User: The target is YukD, from Bacillaceae: MATQSHINVTVDFSLCQDGAYDVRIPIGQPVKQLIGNIIDALKLDVRKEELFAMQVPLKQLILADDDRIAAFPITNGDVLVVLPSTSARTNVS

The starting minibinder, of 93 residues, is: SRYFTKEQLKYRKEFLEKAKEVFKKVVERGGLSSKEVLEEFLKELVKLAEKEPAYNPFLFEALVEYGEELGLSEEEAEEILEENAPNIMYIRP

In silico complex, binder last:
């Protein structure tokens, strides 16, 4: 029985004024923790926010802070777009 | 093709220098199989990365390099990493 702990993806921070990164990431932790860990590991100039979300556009999926990649049909080669918090945009809610 | 930023290269250099010393100490303990040496090596590298998350992208590179020195394949090194550090993001070299 194969238990997958990581996937190969592109994490795209372009909406957060950064670039896209090809990384192998864990799938069992909350997205909020994952995004923060990626920012720290890559030393990205992205403001950490209390709330982040991820979008998988080709699969029409949105993952909120407390979601885990493992619970969704996200696979190797997918592009995960990091959505900035409302406090980082001109149209805050 | 991907390249590292100046800051990332600084952390890679620091990490690989520390990893070299850690590996020497683990091997010097004696009485361990190749797999056990690499597992102990990884445990020490994880401790370094807990203090400095910017080391995380390079953990696999170090594990492959020193695993090869121990006669372990890249695939075996990846299995050891995922079994022992399932929550760490990294970059495949």
């Amino acid at each position: 029985m194969a238990t997958q702990s990581h996937i190969n993806v592109t994490v795209d921070f372009s909406l957060c004024q950064d670039g896209a990164y090809d990384v192998r990431i864990p799938i069992g932790q909350p997205v909020k923790q994952l995004i923060g860990n990626i920012i720290d590991a890559l030393k990205l100039d992205v403001r950490k926010e209390e709330l982040f979300a991820m979008q998988v556009p080709l699969k029409q999926l949105i993952l909120a802070d407390d979601d885990r990649i493992a619970a969704f049909p996200i696979t190797n080669g997918d592009v995960l777009v990091v959505l900035p918090s409302t406090s980082a945009r001109t149209n805050v809610s | 093709s991907r390249y590292f930023t100046k800051e990332q290269l600084k952390y890679r250099k620091e990490f690989l220098e520390k990893a070299k010393e850690v590996f020497k100490k683990v091997v010097e303990r004696g009485g361990l199989s190749s797999k056990e040496v690499l597992e102990e090596f990884l445990k020490e590298l994880v401790k370094l990365a807990e203090k400095e998350p910017a080391y995380n992208p390079f953990l696999f590179e170090a594990l492959v390099e020193y695993g090869e020195e121990l006669g372990l394949s890249e695939e075996e090194a990846e299995e050891i990493l995922e079994e022992n550090a399932p929550n760490i993001m990294y970059i495949r070299p």

How does it sit on the target?

Reply: The structures here are model-generated, and every binding effect is predicted by scoring those interfaces, not measured. The binder's C-terminal loop lies along a target strand, with Tyr90 pairing backbones with target Arg24 and Met89 resting against target Val23, Ile25, Ala41 and Leu42. From binder helix 4, Glu78 and Glu82 form salt bridges with Arg24. Elsewhere, binder Glu7, Tyr11, Glu52 and Ala54 gather around target Lys43.

User: What does p.Glu82Arg do to the binder?

Reply: Glu82 lies against target His6 as well as pairing with Arg24. The edit is predicted to impair binding severely, so the starting design remains the parent. The mutant has no reliable docked arrangement, plausibly because a positive side chain now faces the positive Arg24.

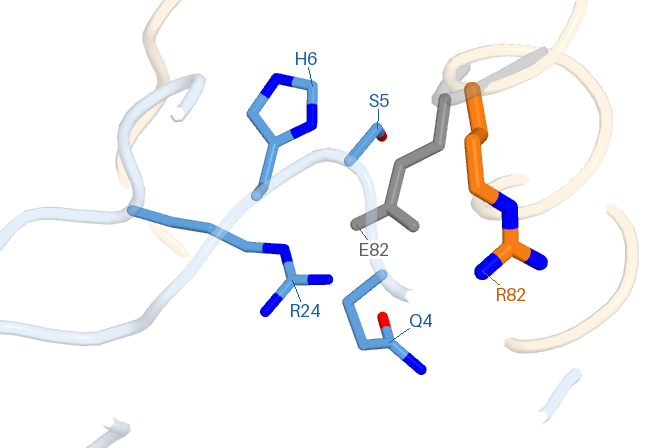
Binder edit p.Glu82Arg, with the old side chain gray, the new one orange, and target Gln4, Ser5, His6 and Arg24 blue. In every panel, a dashed line is a polar contact in that particular model; the text follows the consensus of the predictions, so the two can differ.

User: What about p.Leu81Phe?

Reply: Leu81, in helix 4, has no consistent contact with the target. This mutant is superior by the score and becomes the parent. Phe81 only grazes target His6, while binder Arg2 loses contact with target Tyr21. The larger ring may fill space at the interface rim, but so faint a contact hardly explains the gain.

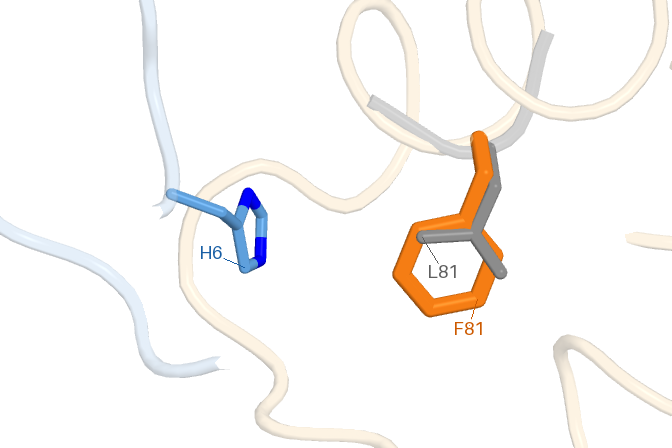
Binder edit p.Leu81Phe beside target His6.

User: How do p.Glu78Ile and p.Tyr90Ala fare together?

Reply: Glu78 pairs with target Arg24. Tyr90 rests on target His6 and Arg24, hydrogen-bonding to the latter in addition to the backbone pairing. Together the edits are predicted to impair binding, and neither is kept. Ile78 merely brushes Arg24, and Ala90 retains only the backbone pairing. Binder Ile91 and Arg92 gain contacts with target Leu42 and Asp22, respectively, apparently too little to replace the lost charge and ring.

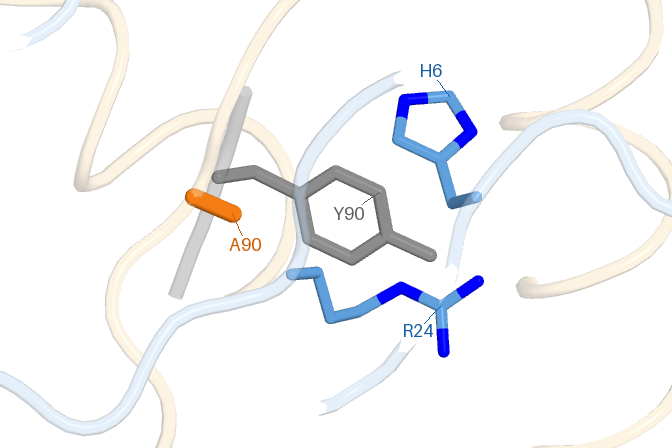
Binder edit p.Tyr90Ala with target His6 and Arg24.

User: And p.Tyr11Met with p.Glu78Asp?

Reply: Tyr11, in helix 1, leans on target Lys43, and Glu78 has its salt bridge to target Arg24. The mutant is inferior by the score, so the parent stays. Met11 scarcely reaches Lys43 and Asp78 makes no lasting contact, though binder Met89 picks up target Ile38. Aspartate may be too short for the bridge, but either edit could account for the loss.

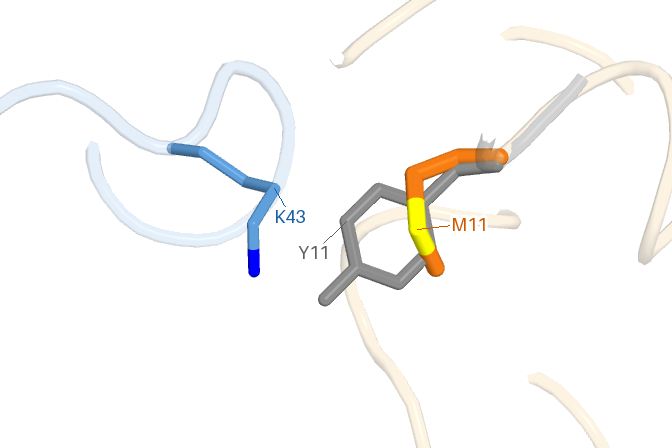
Binder edit p.Tyr11Met near target Lys43.

User: What happens with p.Asn87Ile?

Reply: In the parent, this loop asparagine lightly touches target Pro26 and Gln29. Replacing it is predicted to impair binding, and the edit is dropped. Ile87 makes a backbone hydrogen bond to Gln29, which needs no particular side chain, so the contacts leave the decline unexplained.

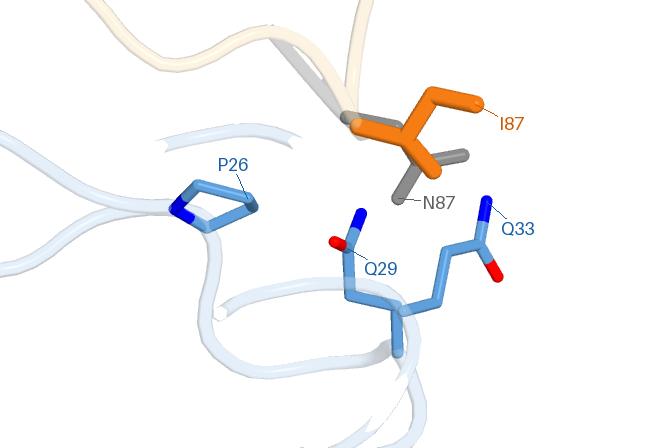
Binder edit p.Asn87Ile with target Pro26, Gln29 and Gln33.

User: How does p.Tyr90Glu compare?

Reply: Tyr90 lies across target His6 and Arg24 and hydrogen-bonds to the arginine. By the score, the mutant is far inferior to the parent, which stands. No dependable complex emerges. Glutamate could in principle pair with arginine, but its charge seems a poor substitute for the ring's broad surface.

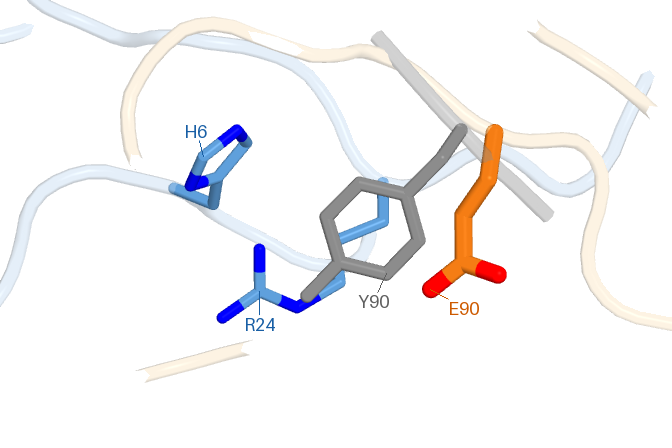
Binder edit p.Tyr90Glu beside target His6 and Arg24.

User: What of p.Met89Phe combined with p.Arg92Lys?

Reply: Both are in the C-terminal loop. Met89 contacts target Val23, Ile25, Ala41 and Leu42, while Arg92 sits against the similarly charged target Arg24. The pair is predicted to improve binding greatly, and both join Phe81 in the new parent.

Phe89 keeps Val23, Ile25 and Ala41, trading Leu42 for Asn37 and Ile38 on the target helix. Lys92 only skims target Asn8 and Arg24. Binder Asn56 also gains target Ala41, while binder Glu7 eases off target Lys43. The ring probably fills the largely hydrophobic groove between strand and helix better, and lysine may reduce repulsion, but their contributions cannot be separated.

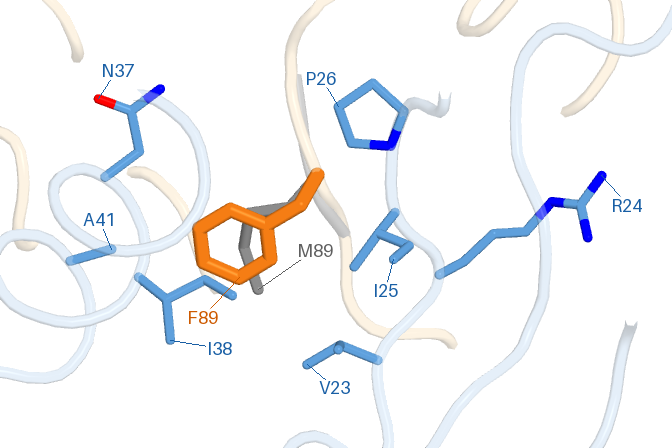
Binder edit p.Met89Phe among target Val23, Ile25, Asn37, Ile38 and Ala41.

User: What do p.Ile88Phe and p.Ile91Glu do together?

Reply: In the same loop, Ile88 makes a backbone hydrogen bond to target His6, and Ile91 just reaches target Val23 and Leu42. A large impairment of binding is predicted, leaving the parent unchanged. The mutant cannot be placed with confidence. A charge beside hydrophobic residues may be costly, or the added ring may distort the loop.

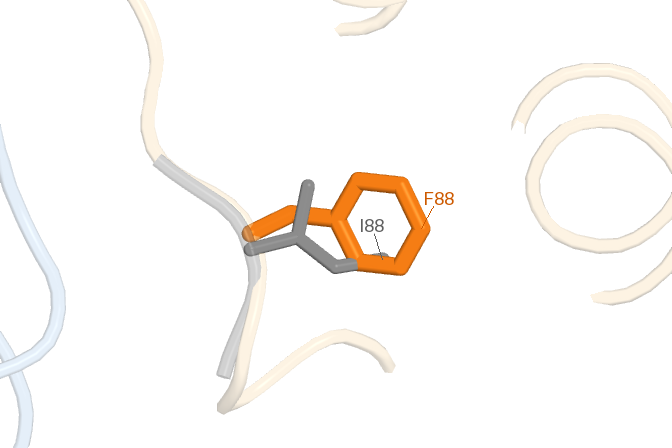
Binder edit p.Ile88Phe, with no target residue near enough to draw.

User: And p.Glu7Ile?

Reply: Glu7, in helix 1, now makes only glancing contact with target Lys43. The score rates this mutant inferior, and it is set aside. Ile7 does settle against Lys43, but binder Asn56 loses target Ala41. Removing a negative charge near the lysine may cost more than the packing returns.

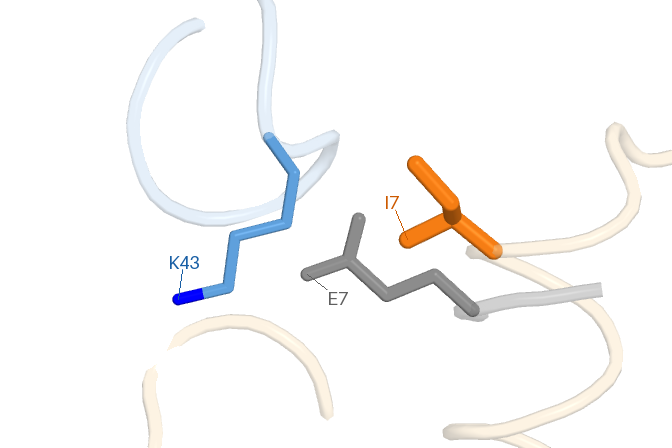
Binder edit p.Glu7Ile next to target Lys43.

User: What is the effect of p.Glu82Trp?

Reply: Glu82 still touches target His6 and bridges to Arg24. Tryptophan here is predicted to impair binding sharply, so glutamate stays. Trp82 spreads over target Ala2, Gln4 and His6, and binder Phe81 closes on His6. However, the salt bridge disappears, along with a hydrogen bond from binder Tyr90 to Arg24 and binder Asn56's contact with target Ala41. Binder Lys92 also ends up near Arg24's positive charge. Extra surface apparently cannot replace the polar network around that arginine.

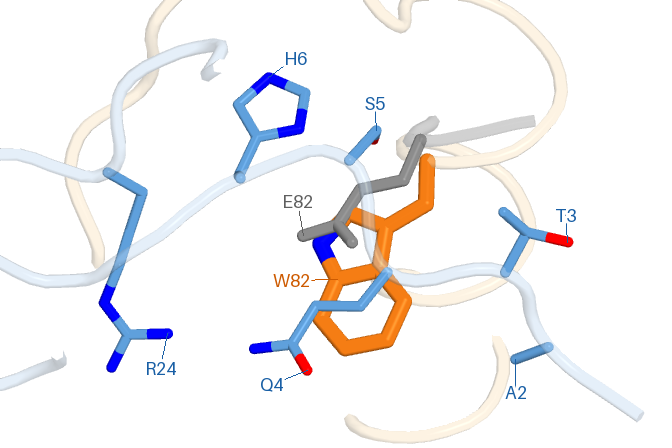
Binder edit p.Glu82Trp with target Ala2, Gln4, His6 and Arg24.

User: How about p.Tyr90Trp?

Reply: Tyr90 has its ring against target His6 and Arg24, with hydrogen bonds to Arg24. The mutant is far inferior by the score and is discarded. Its position on the target is uncertain. Being aromatic seems insufficient here, perhaps because tryptophan is bulkier and lacks tyrosine's hydroxyl.

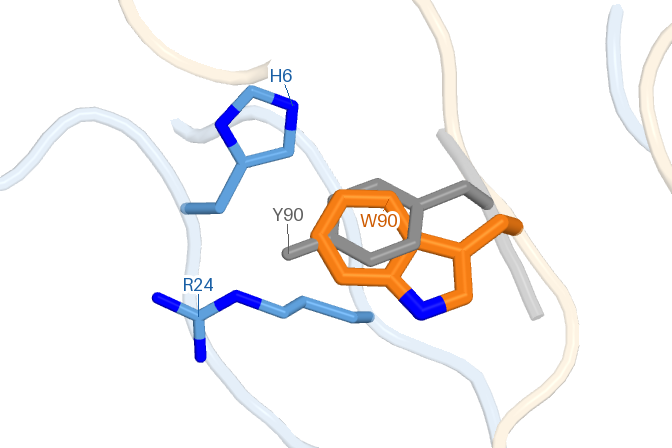
Binder edit p.Tyr90Trp near target His6 and Arg24.

User: What comes of p.Phe89Ile?

Reply: Phe89 nestles among target Val23, Ile25, Asn37, Ile38 and Ala41. The edit is predicted to impair binding heavily, and the parent keeps its ring. No trustworthy bound structure results. Isoleucine is hydrophobic too, but it is short and branches near the backbone, so it may not reach where methionine and phenylalanine can.

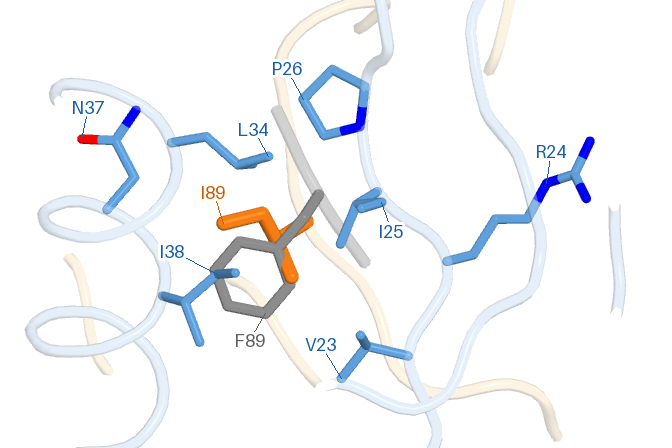
Binder edit p.Phe89Ile among target Val23, Ile25, Leu34, Asn37 and Ile38.

User: And p.Ala54Glu?

Reply: Ala54 sits in a binder loop against target Lys43. This mutant comes out inferior by the score and is not carried forward. Glu54 and binder Glu7 both contact Lys43 and form salt bridges with it, but binder Glu52 loses its own. The acids may be competing for one lysine and repelling each other.

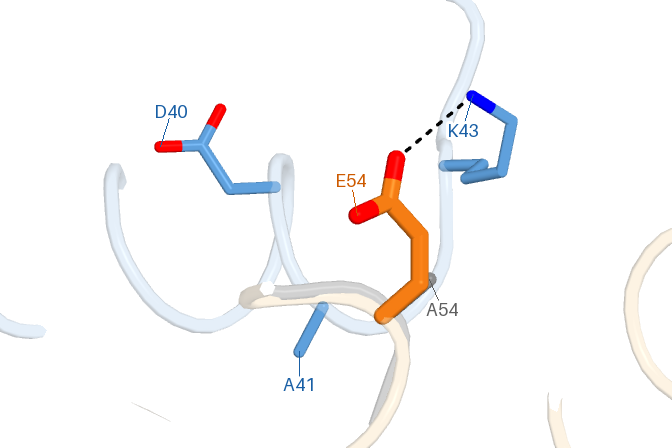
Binder edit p.Ala54Glu with target Asp40, Ala41 and Lys43.

User: What about p.Glu82Asn plus p.Ile88Ser?

Reply: Glu82 engages target His6 and Arg24, and Ile88's backbone hydrogen-bonds to His6. The combination is predicted to impair binding greatly, so neither edit is adopted. There is no convincing docked model. Losing the acid fits the other results at position 82, though serine could also loosen the loop.

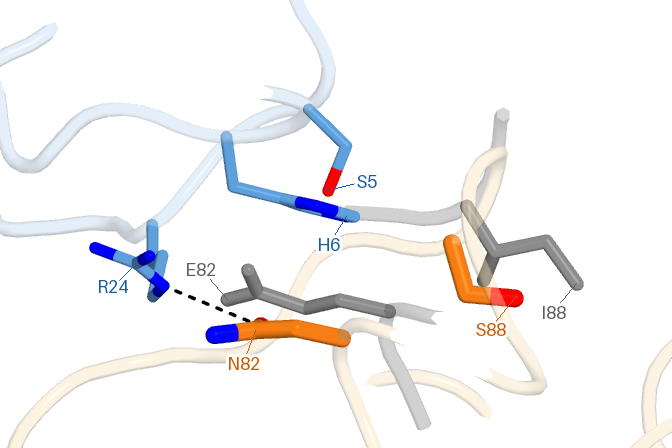
Binder edits p.Glu82Asn and p.Ile88Ser with target Ser5, His6 and Arg24.

User: How does p.Tyr90Asp fare?

Reply: Tyr90 supplies packing against target His6 and Arg24, plus hydrogen bonds to the latter. The score places this mutant as far inferior, and tyrosine is retained. The binding arrangement is unresolved. As with glutamate, an acid probably cannot stand in for the ring.

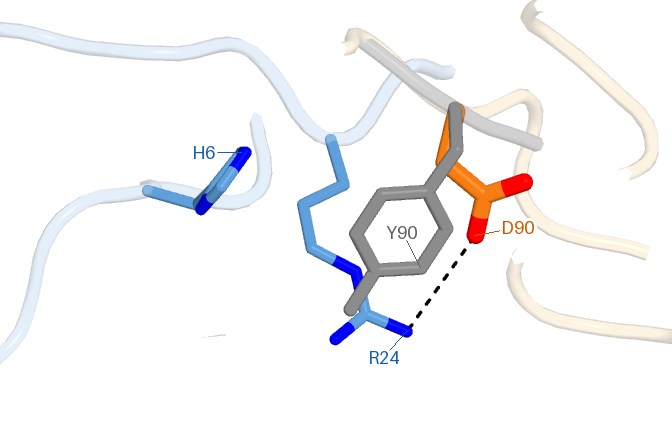
Binder edit p.Tyr90Asp alongside target His6 and Arg24.

User: What does p.Phe60Met do?

Reply: Phe60, in helix 3, makes no persistent contact with the target. The edit is predicted to improve binding, and the mutant becomes the parent. Met60 has no stable target contact either, so the interface offers no explanation. A flexible side chain might adjust the binder's own packing.

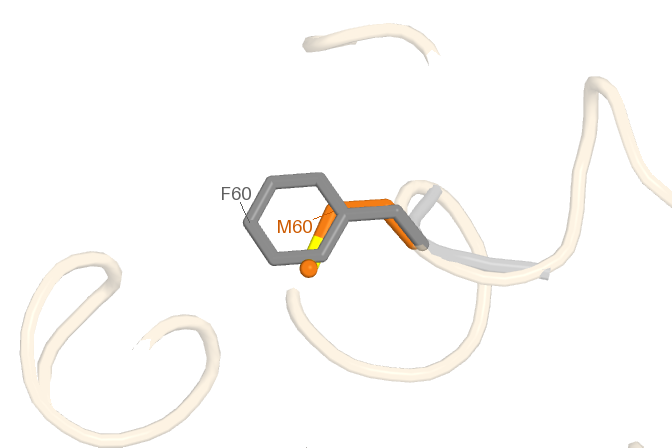
Binder edit p.Phe60Met, with no target residue close enough to show.

User: Which design is best overall?

Reply: The one carrying p.Phe60Met, p.Leu81Phe, p.Met89Phe and p.Arg92Lys. It is far superior to the start by the score, and its interface is confidently predicted.

Its sequence is: SRYFTKEQLKYRKEFLEKAKEVFKKVVERGGLSSKEVLEEFLKELVKLAEKEPAYNPFLMEALVEYGEELGLSEEEAEEIFEENAPNIFYIKP

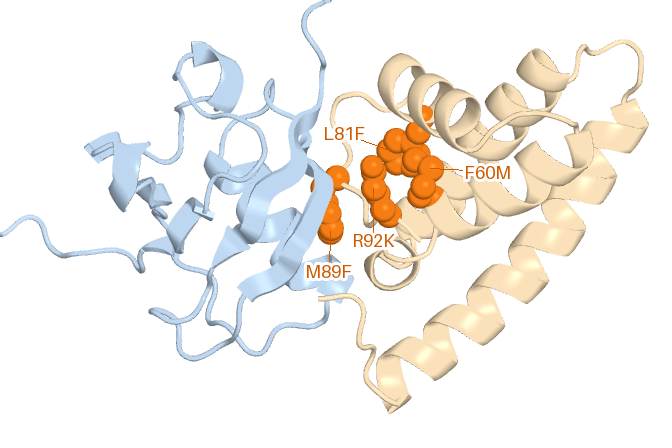
The whole final complex, with the target pale blue, the binder pale orange and side chains that differ from the start as orange spheres.

User: What does this target want from a binder?

Reply: The predictions favor a loop laid along the target strand, with a large hydrophobic side chain at binder position 89 reaching target Val23, Ile25 and the neighboring helix. Phenylalanine does best there, in combination with Lys92. They also favor Tyr90 and Glu82 on the binder, which meet target His6 and Arg24 with a ring, hydrogen bonds and a salt bridge. The backbones of binder Asn87 and Ile88 add hydrogen bonds to target Gln29 and His6.

Around target Lys43, the favored arrangement is a salt bridge from binder Glu52, flanked by Tyr11 and a small Ala54, with Glu7 retained. Binder Phe81 and Met60 help in the predictions despite little or no target contact.

The predictions argue against replacing Tyr90, removing the acid at 82, putting isoleucine at 89 or 87, or crowding Lys43 with an acid at 54. New contacts tend not to pay when they displace an existing salt bridge.